# Designing a minibinder against a methyltransferase type 12 domain

The target is a bacterial methyltransferase type 12 domain-containing protein.

Target sequence: MVEETYFVKTKVANKYDGYIGENIPFYWPALNFIGKSVSEYFSDKDALDCIEIGSGSANLSITVSQYIRLRSLLLLDHSAPFLEIAKQKLSETPSVQITPILKHASFLSDDWQNDIEPNSKDLILSSLTLDHIADDEEFLSLLKKLQSLLKKGGCFVTAEKCASSSNTTKSWQSFAKMIHIRGENNLKNNFKNASEIEAWKHHNFTEDILRPFSDVWTLVEKAGLTVEYAGGVPLPEPENLNYDTFYELNKIRSFTRQEVFSSEQAFGVAILICKK

Starting binder: SKLEKALKEFVFLVFDFSQKNEEELAESINKIIMKYGGKEIGEEALEELEKIMSPILNEEEKEKLKKAIEKVKELL

Folding the sequences together gives this model.
Amino acid sequence: MVEETYFVKTKVANKYDGYIGENIPFYWPALNFIGKSVSEYFSDKDALDCIEIGSGSANLSITVSQYIRLRSLLLLDHSAPFLEIAKQKLSETPSVQITPILKHASFLSDDWQNDIEPNSKDLILSSLTLDHIADDEEFLSLLKKLQSLLKKGGCFVTAEKCASSSNTTKSWQSFAKMIHIRGENNLKNNFKNASEIEAWKHHNFTEDILRPFSDVWTLVEKAGLTVEYAGGVPLPEPENLNYDTFYELNKIRSFTRQEVFSSEQAFGVAILICKK
Amino acid sequence: SKLEKALKEFVFLVFDFSQKNEEELAESINKIIMKYGGKEIGEEALEELEKIMSPILNEEEKEKLKKAIEKVKELL
């Protein structure tokens, strides 16, 4: 969301996919892992009714469509430019045979779901978008809305950045170093000068919320969902995180509840599959 | 706590090191201290600042931070 907001404000939304692929090594592996996992979860279904919240350019929905057919797709995003890019990309995606419904709204608004039938969706998706929700009660309220929209047996699947459950300070240190490393890469590839990189780094940090993975798990359960899978890519401790080690992070690992609730490392991506 | 909030914001100082001299960095540190508790947390915050930043910084940046901390002590 922070990076999407940046690209919207700077009118360069069409460059987002190239940028994110260069700067987050585990990004595409995480999306493909979700697509495969969703197809396995719904192995007895021909097609899914799906929502992606905070969809951006719809990379997660497109990726999922390569693993299982979508019967319907609603894209919810506050950025009209991103929704137009998503529409174009989906029209060019052979695995997508349907026309998406585009909803230009914030998922934090009170009424975005009013015209959607309860218990009507198989799958709700989000990636790298929920970390802007600072208030736990607001996050829980959203999760309850998502739960109400899911069919029995449907699932909510999310990929987000998360702090460790036991050492928030170490998580912020790892996260800051990761952003610092990404900034150096961006200076080489995407930005004209150091001043632009520093502004981007500050923007990225001041708008992100790094919620403990265990808190996300707990809030999901409070909303009436069950965690069927937890996994992701942990970040090394700051002392062990450098340019080479960061850009080699691409292997999705599974975590038990105890591993999540006792974790000492931040998660560059944390993946939950949450069943209704 | 006020101290925990200040320490979290100190982590973000890594982005100031390339654009600020020692005096400007000291000003940034002092603003964070004043934002969250002023002199009530100042000595403890400075003692912890180097520890919290050390894993993020290279050796040149650590030396710059040490000098900035000394300048902040003069302001408190």

All structures and binding outcomes here are computed predictions, and none has been measured.

## Helices 1 and 3 near target W172 and Q173

Binder V11, on helix 1, only grazes target W172 and A176. Is the V11->A mutant worth pursuing for binding?

Prediction: No, it binds worse, and the starting design remains the reference. No reliable bound arrangement emerges. Alanine is probably too short to keep even valine's light contact.

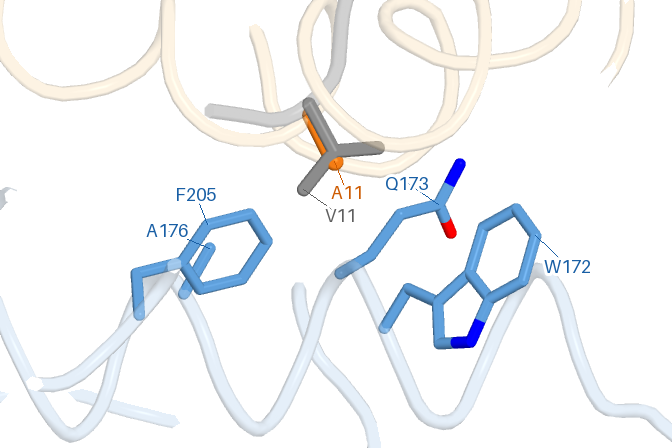
V11->A near target W172, Q173, A176 and F205, with the old side chain gray, the new one orange and target residues blue. Here and below, any dashes link polar atoms that lie close in one sampled model; the discussion ignores those that don't recur across predictions.

Binder I56, on helix 3, rests against target Q173 and K177, while I29 and M34 on helix 2 make no lasting contact. Do I29->F, M34->F and I56->Y together cost us anything in binding?

Prediction: Yes, binding weakens. The mutant cannot be placed with confidence. Tyrosine may crowd the interface, or the phenylalanines may disturb the binder's fold.

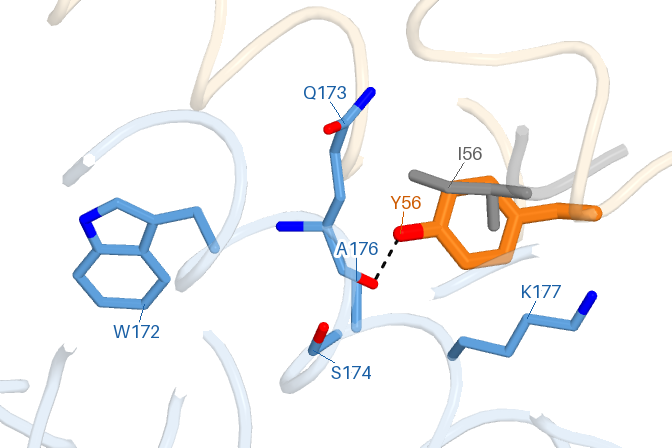
I56->Y beside target Q173, A176 and K177.

Binder E9 has no stable target contact, and V11 brushes target W172 and A176. In which direction do E9->Q and V11->I push binding?

Prediction: Upward, and this mutant becomes the reference. I11 nestles against target W172 and F205, while Q9 stays unengaged. Isoleucine's extra carbon plausibly reaches these aromatic rings better, though neither mutation is tested alone.

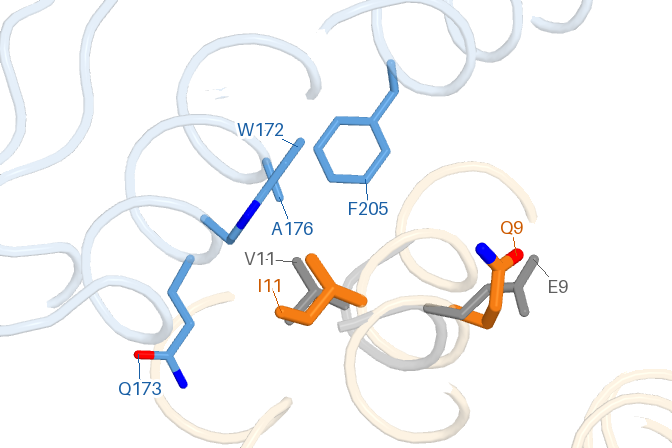
V11->I and E9->Q, with target W172, A176 and F205.

Binder I11 meets target W172 and F205, binder F15 lies against target I179, K201, H202 and F205, and binder K51 skims target Q173. In what direction, if any, would I11->V, F15->E and K51->L move binding?

Prediction: Sharply downward. No dependable complex forms. The likeliest cause is a charged glutamate where a ring was sheltered, although shortening position 11 may contribute.

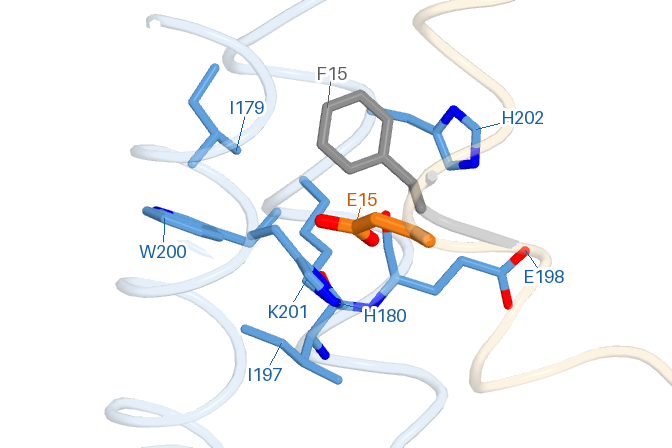
F15->E overlaid on the reference's pose, among target I179, H180, K201 and H202.

Binder I11 sits against the rings of target W172 and F205. Does I11->R leave affinity intact?

Prediction: No, affinity drops steeply. The binder finds no convincing placement, probably because a long, charged side chain suits this nonpolar patch poorly.

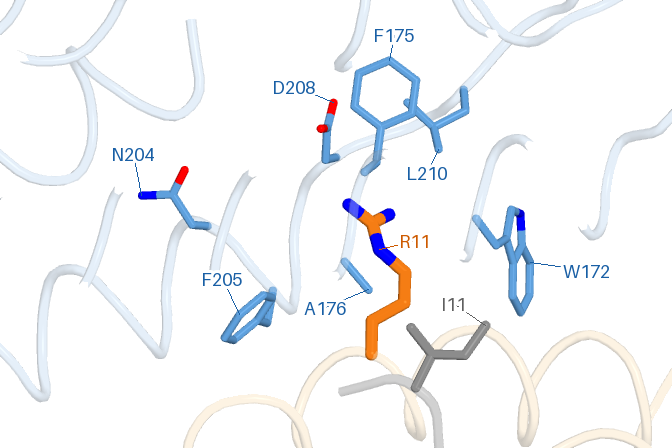
I11->R near target W172, F175, A176 and F205.

Binder S28 has no persistent partner on the target, while I56 touches target Q173, A176 and K177. Is the mutant with S28->A and I56->Y worth pursuing?

Prediction: No, it binds far worse. Its position on the target is uncertain. Tyrosine at 56 now fares badly with different companion mutations, suggesting that its rigid ring fits poorly here.

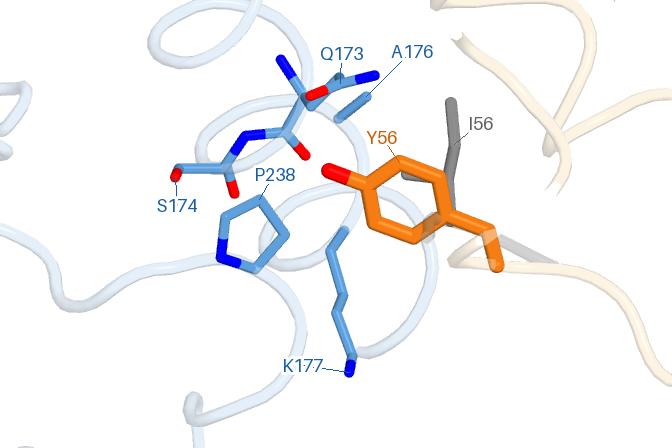
I56->Y with target Q173, A176, K177 and P238.

Binder I56 leans on target Q173, A176 and K177. Does I56->M cost us anything in binding?

Prediction: No, it gains binding and becomes the reference. M56 keeps contact with target Q173 and K177. Binder V14 now reaches target A176, and binder F15 adds contact with target H180 and a backbone hydrogen bond to target K201. Flexible, unbranched methionine may let helix 1 settle more closely.

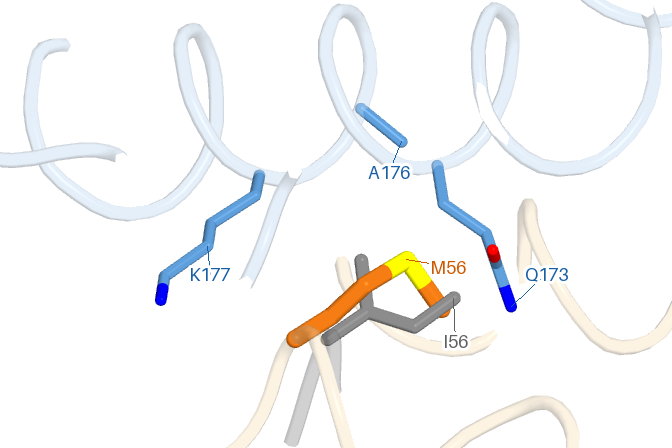
I56->M beside target Q173, A176 and K177.

## Helix 1 along target E198 to F205, and neighboring contacts

Binder I11 now contacts target W172 and Q173, whereas binder F17 and K20 have no regular contacts. In which direction do I11->L, F17->I and K20->R push binding?

Prediction: Strongly downward. There is no trustworthy complex to explain why. Leucine's different branching may fit less well, or losing F17 may unsettle the binder itself.

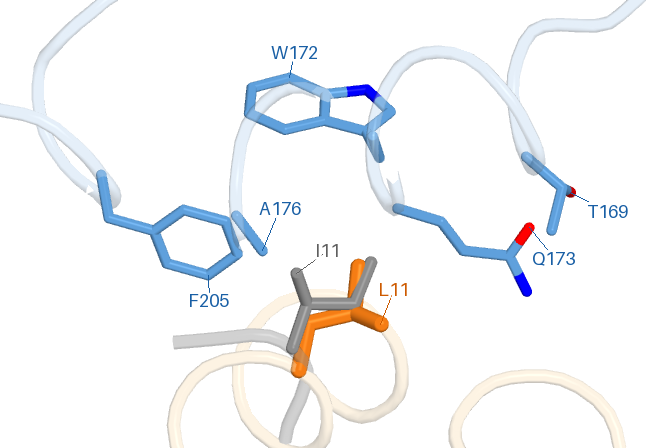
I11->L near target W172, Q173 and F205.

Binder E4 makes no sustained contact, F12 lies on target W172 and F205, and binder D16 sits near target E198, another negative charge. In what direction, if any, would E4->Q, F12->A and D16->N move binding?

Prediction: Upward, and all three enter the reference. N16 hydrogen-bonds to target E198, A12 still meets target F205, and Q4 grazes target W172. Binder K8 and I11 also reach target F205, and binder F15 reaches target H202, though binder V14 loses target H180. Relief of charge repulsion is a plausible reason, but the mutations are not separated.

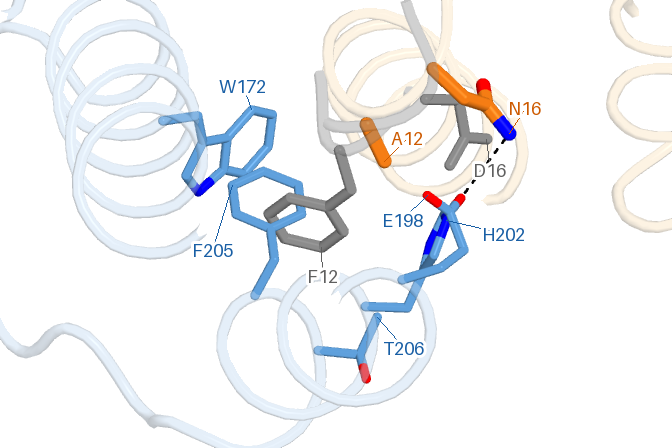
F12->A and D16->N, with target W172, E198, H202 and F205.

Binder A12 touches target F205, and binder N16 hydrogen-bonds to target E198. Do A12->Q and N16->D leave affinity intact?

Prediction: No, affinity falls greatly. Both new residues hydrogen-bond to target H202, but D16 puts a negative charge back beside target E198, and binder F15 loses its backbone bond to target K201. The added bonds apparently cannot offset the repulsion and altered fit.

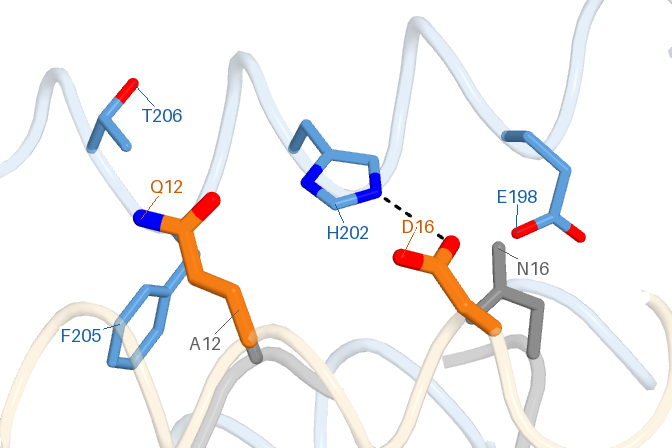
A12->Q and N16->D near target E198, H202 and F205.

The methyl group of binder A12 rests on target F205. Is A12->Q alone worth pursuing?

Prediction: No, it binds much worse. No well-defined complex appears. Glutamine is harmful here even without D16, perhaps because this reference's orientation leaves little room at position 12.

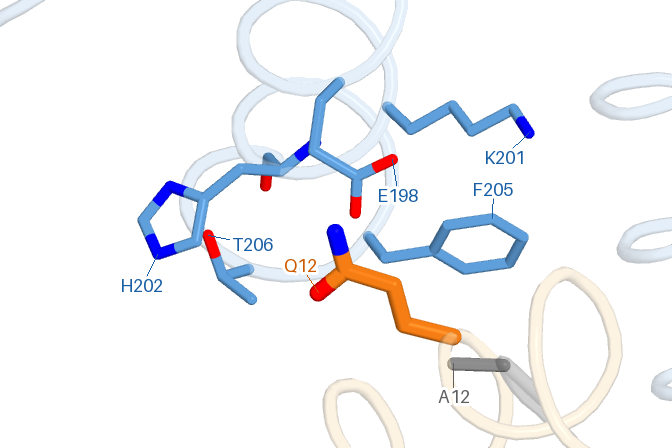
A12->Q beside target H202, F205 and T206.

Binder A12 contacts target F205. On helix 3, P55 meets target Q173 and E239, and M56 meets target Q173 and K177. Do A12->S, P55->E and M56->R cost us anything in binding?

Prediction: Yes, a great deal of binding is lost. The mutant has no reliable placement. Repulsion is possible, with glutamate near target E239 and arginine near target K177, but any of the three could be responsible.

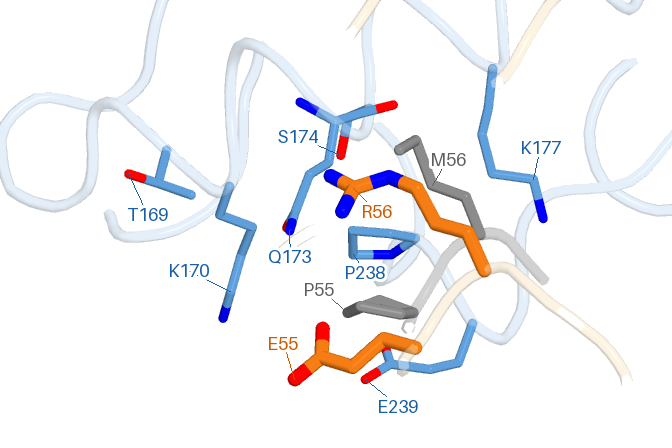
P55->E and M56->R overlaid on the reference's pose, with target Q173, K177, P238 and E239.

Binder K8 lies along target W172 and F205, and binder M56 along target Q173 and K177. In which direction do K8->R and M56->Q push binding?

Prediction: Far downward. The bound arrangement is unresolved. Arginine preserves the charge at 8, so suspicion falls more on polar glutamine replacing nonpolar methionine, without proof.

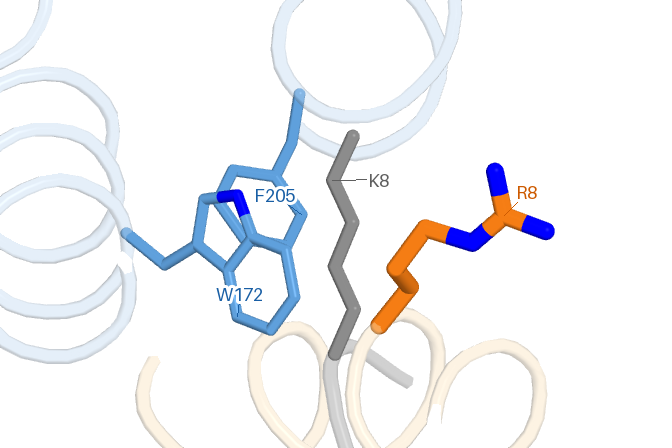
K8->R overlaid on the reference's pose, beside target W172 and F205.

Binder K8 and A12 both touch target F205, with K8 also on target W172. Binder F15 is surrounded by target A176, I179, H180, K201, H202 and F205. In what direction, if any, would K8->R, A12->R and F15->M move binding?

Prediction: Steeply downward. No credible complex results. Methionine may fail to fill the ring's space, and the arginines may be hard to accommodate around target F205.

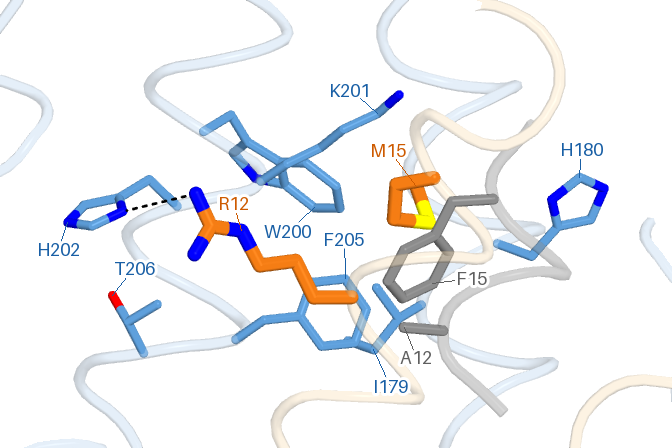
F15->M and A12->R among target I179, H180, K201 and F205.

Binder A12 sits on target F205, binder N16 bonds to target E198, and binder Q19 has no consistent contact. Do A12->Q, N16->D and Q19->L leave affinity intact?

Prediction: Affinity actually increases, making this mutant the reference. The binder shifts, with L19 tucked against target L187, I197 and K201. D16 now forms a salt bridge with target K201, while Q12 touches target F205 and hydrogen-bonds to the backbone of target T206. Binder F15 trades target A176 for G183 and E184, and binder K8 and I11 lose target F205.

A12->Q and N16->D fare far worse as a pair, so Q19->L makes the difference. Leucine probably anchors a new orientation in which both polar residues find suitable partners.

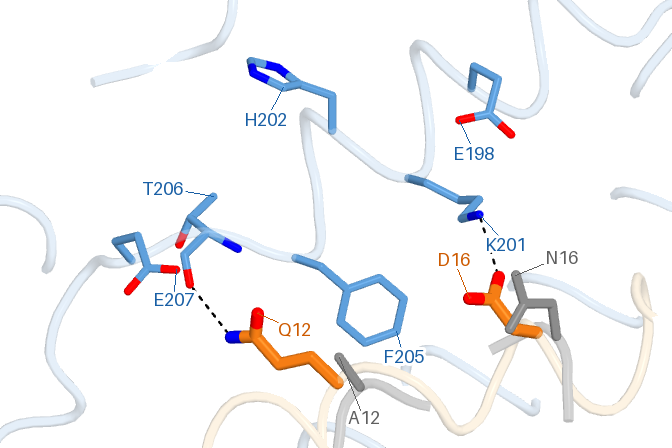
A12->Q and N16->D, with target E198, K201, F205 and T206.

## The flanks near target E184, E207 and K177

Binder K8 touches target W172, binder Q9 now hydrogen-bonds to target E207, and binder E61 on helix 4 lies near the like-charged target E184. Is the mutant with K8->H, Q9->E and E61->H worth pursuing?

Prediction: Not for binding; it is about unchanged, and the reference stays. H8 still meets target W172, H61 brushes target H180 and E184, and E9 loses the bond to target E207. Binder V14 and S18 gain contacts, while Q12 and M56 lose hydrogen bonds. Reduced repulsion and new packing may roughly balance the lost bonds.

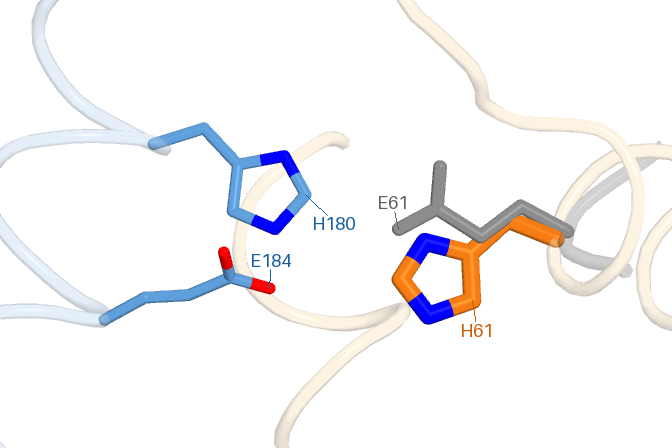
E61->H beside target H180 and E184.

Binder Q9 bonds to target E207, binder Q12 engages target F205 and T206, and binder M56 rests on target Q173 and K177. Do Q9->R, Q12->Y and M56->Q cost us anything in binding?

Prediction: Yes, the loss is large. The mutant cannot be positioned reliably. Both mutants carrying Q56 fare badly, consistent with a nonpolar preference there, though replacing Q9 and Q12 may also break their hydrogen bonds.

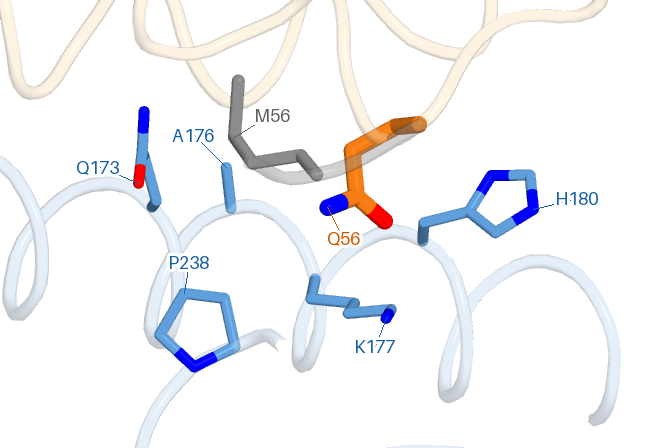
M56->Q near target Q173, A176, K177 and H180.

## The whole interface

The best design carries E4->Q, E9->Q, V11->I, F12->Q, Q19->L and I56->M, with position 16 back at its original aspartate. It is predicted to bind far better than the start, with a confidently modelled interface.

Final binder: SKLQKALKQFIQLVFDFSLKNEEELAESINKIIMKYGGKEIGEEALEELEKIMSPMLNEEEKEKLKKAIEKVKELL

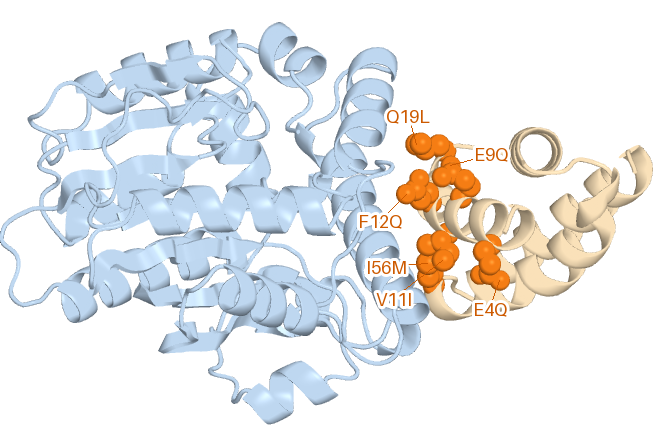
The final complex, with the target pale blue, the binder pale orange and side chains that differ from the start as orange spheres.

The predictions favor a nonpolar stripe along binder helix 1: isoleucine at 11 against target W172, phenylalanine at 15 among target H180, F191, W200 and F205, and leucine at 19 against target L187 and I197. On helix 3, they favor flexible, nonpolar methionine at 56 beside target Q173 and K177.

Polar choices depend on context. Binder Q12 and D16, which pair with target T206 and K201, are favored together only alongside L19. Without that leucine, the best mutant has small A12 and neutral N16.

The predictions argue against alanine or arginine at binder position 11. Less directly, since the evidence comes from combined mutations, they also discourage replacing F15 or putting tyrosine, glutamine or arginine at 56.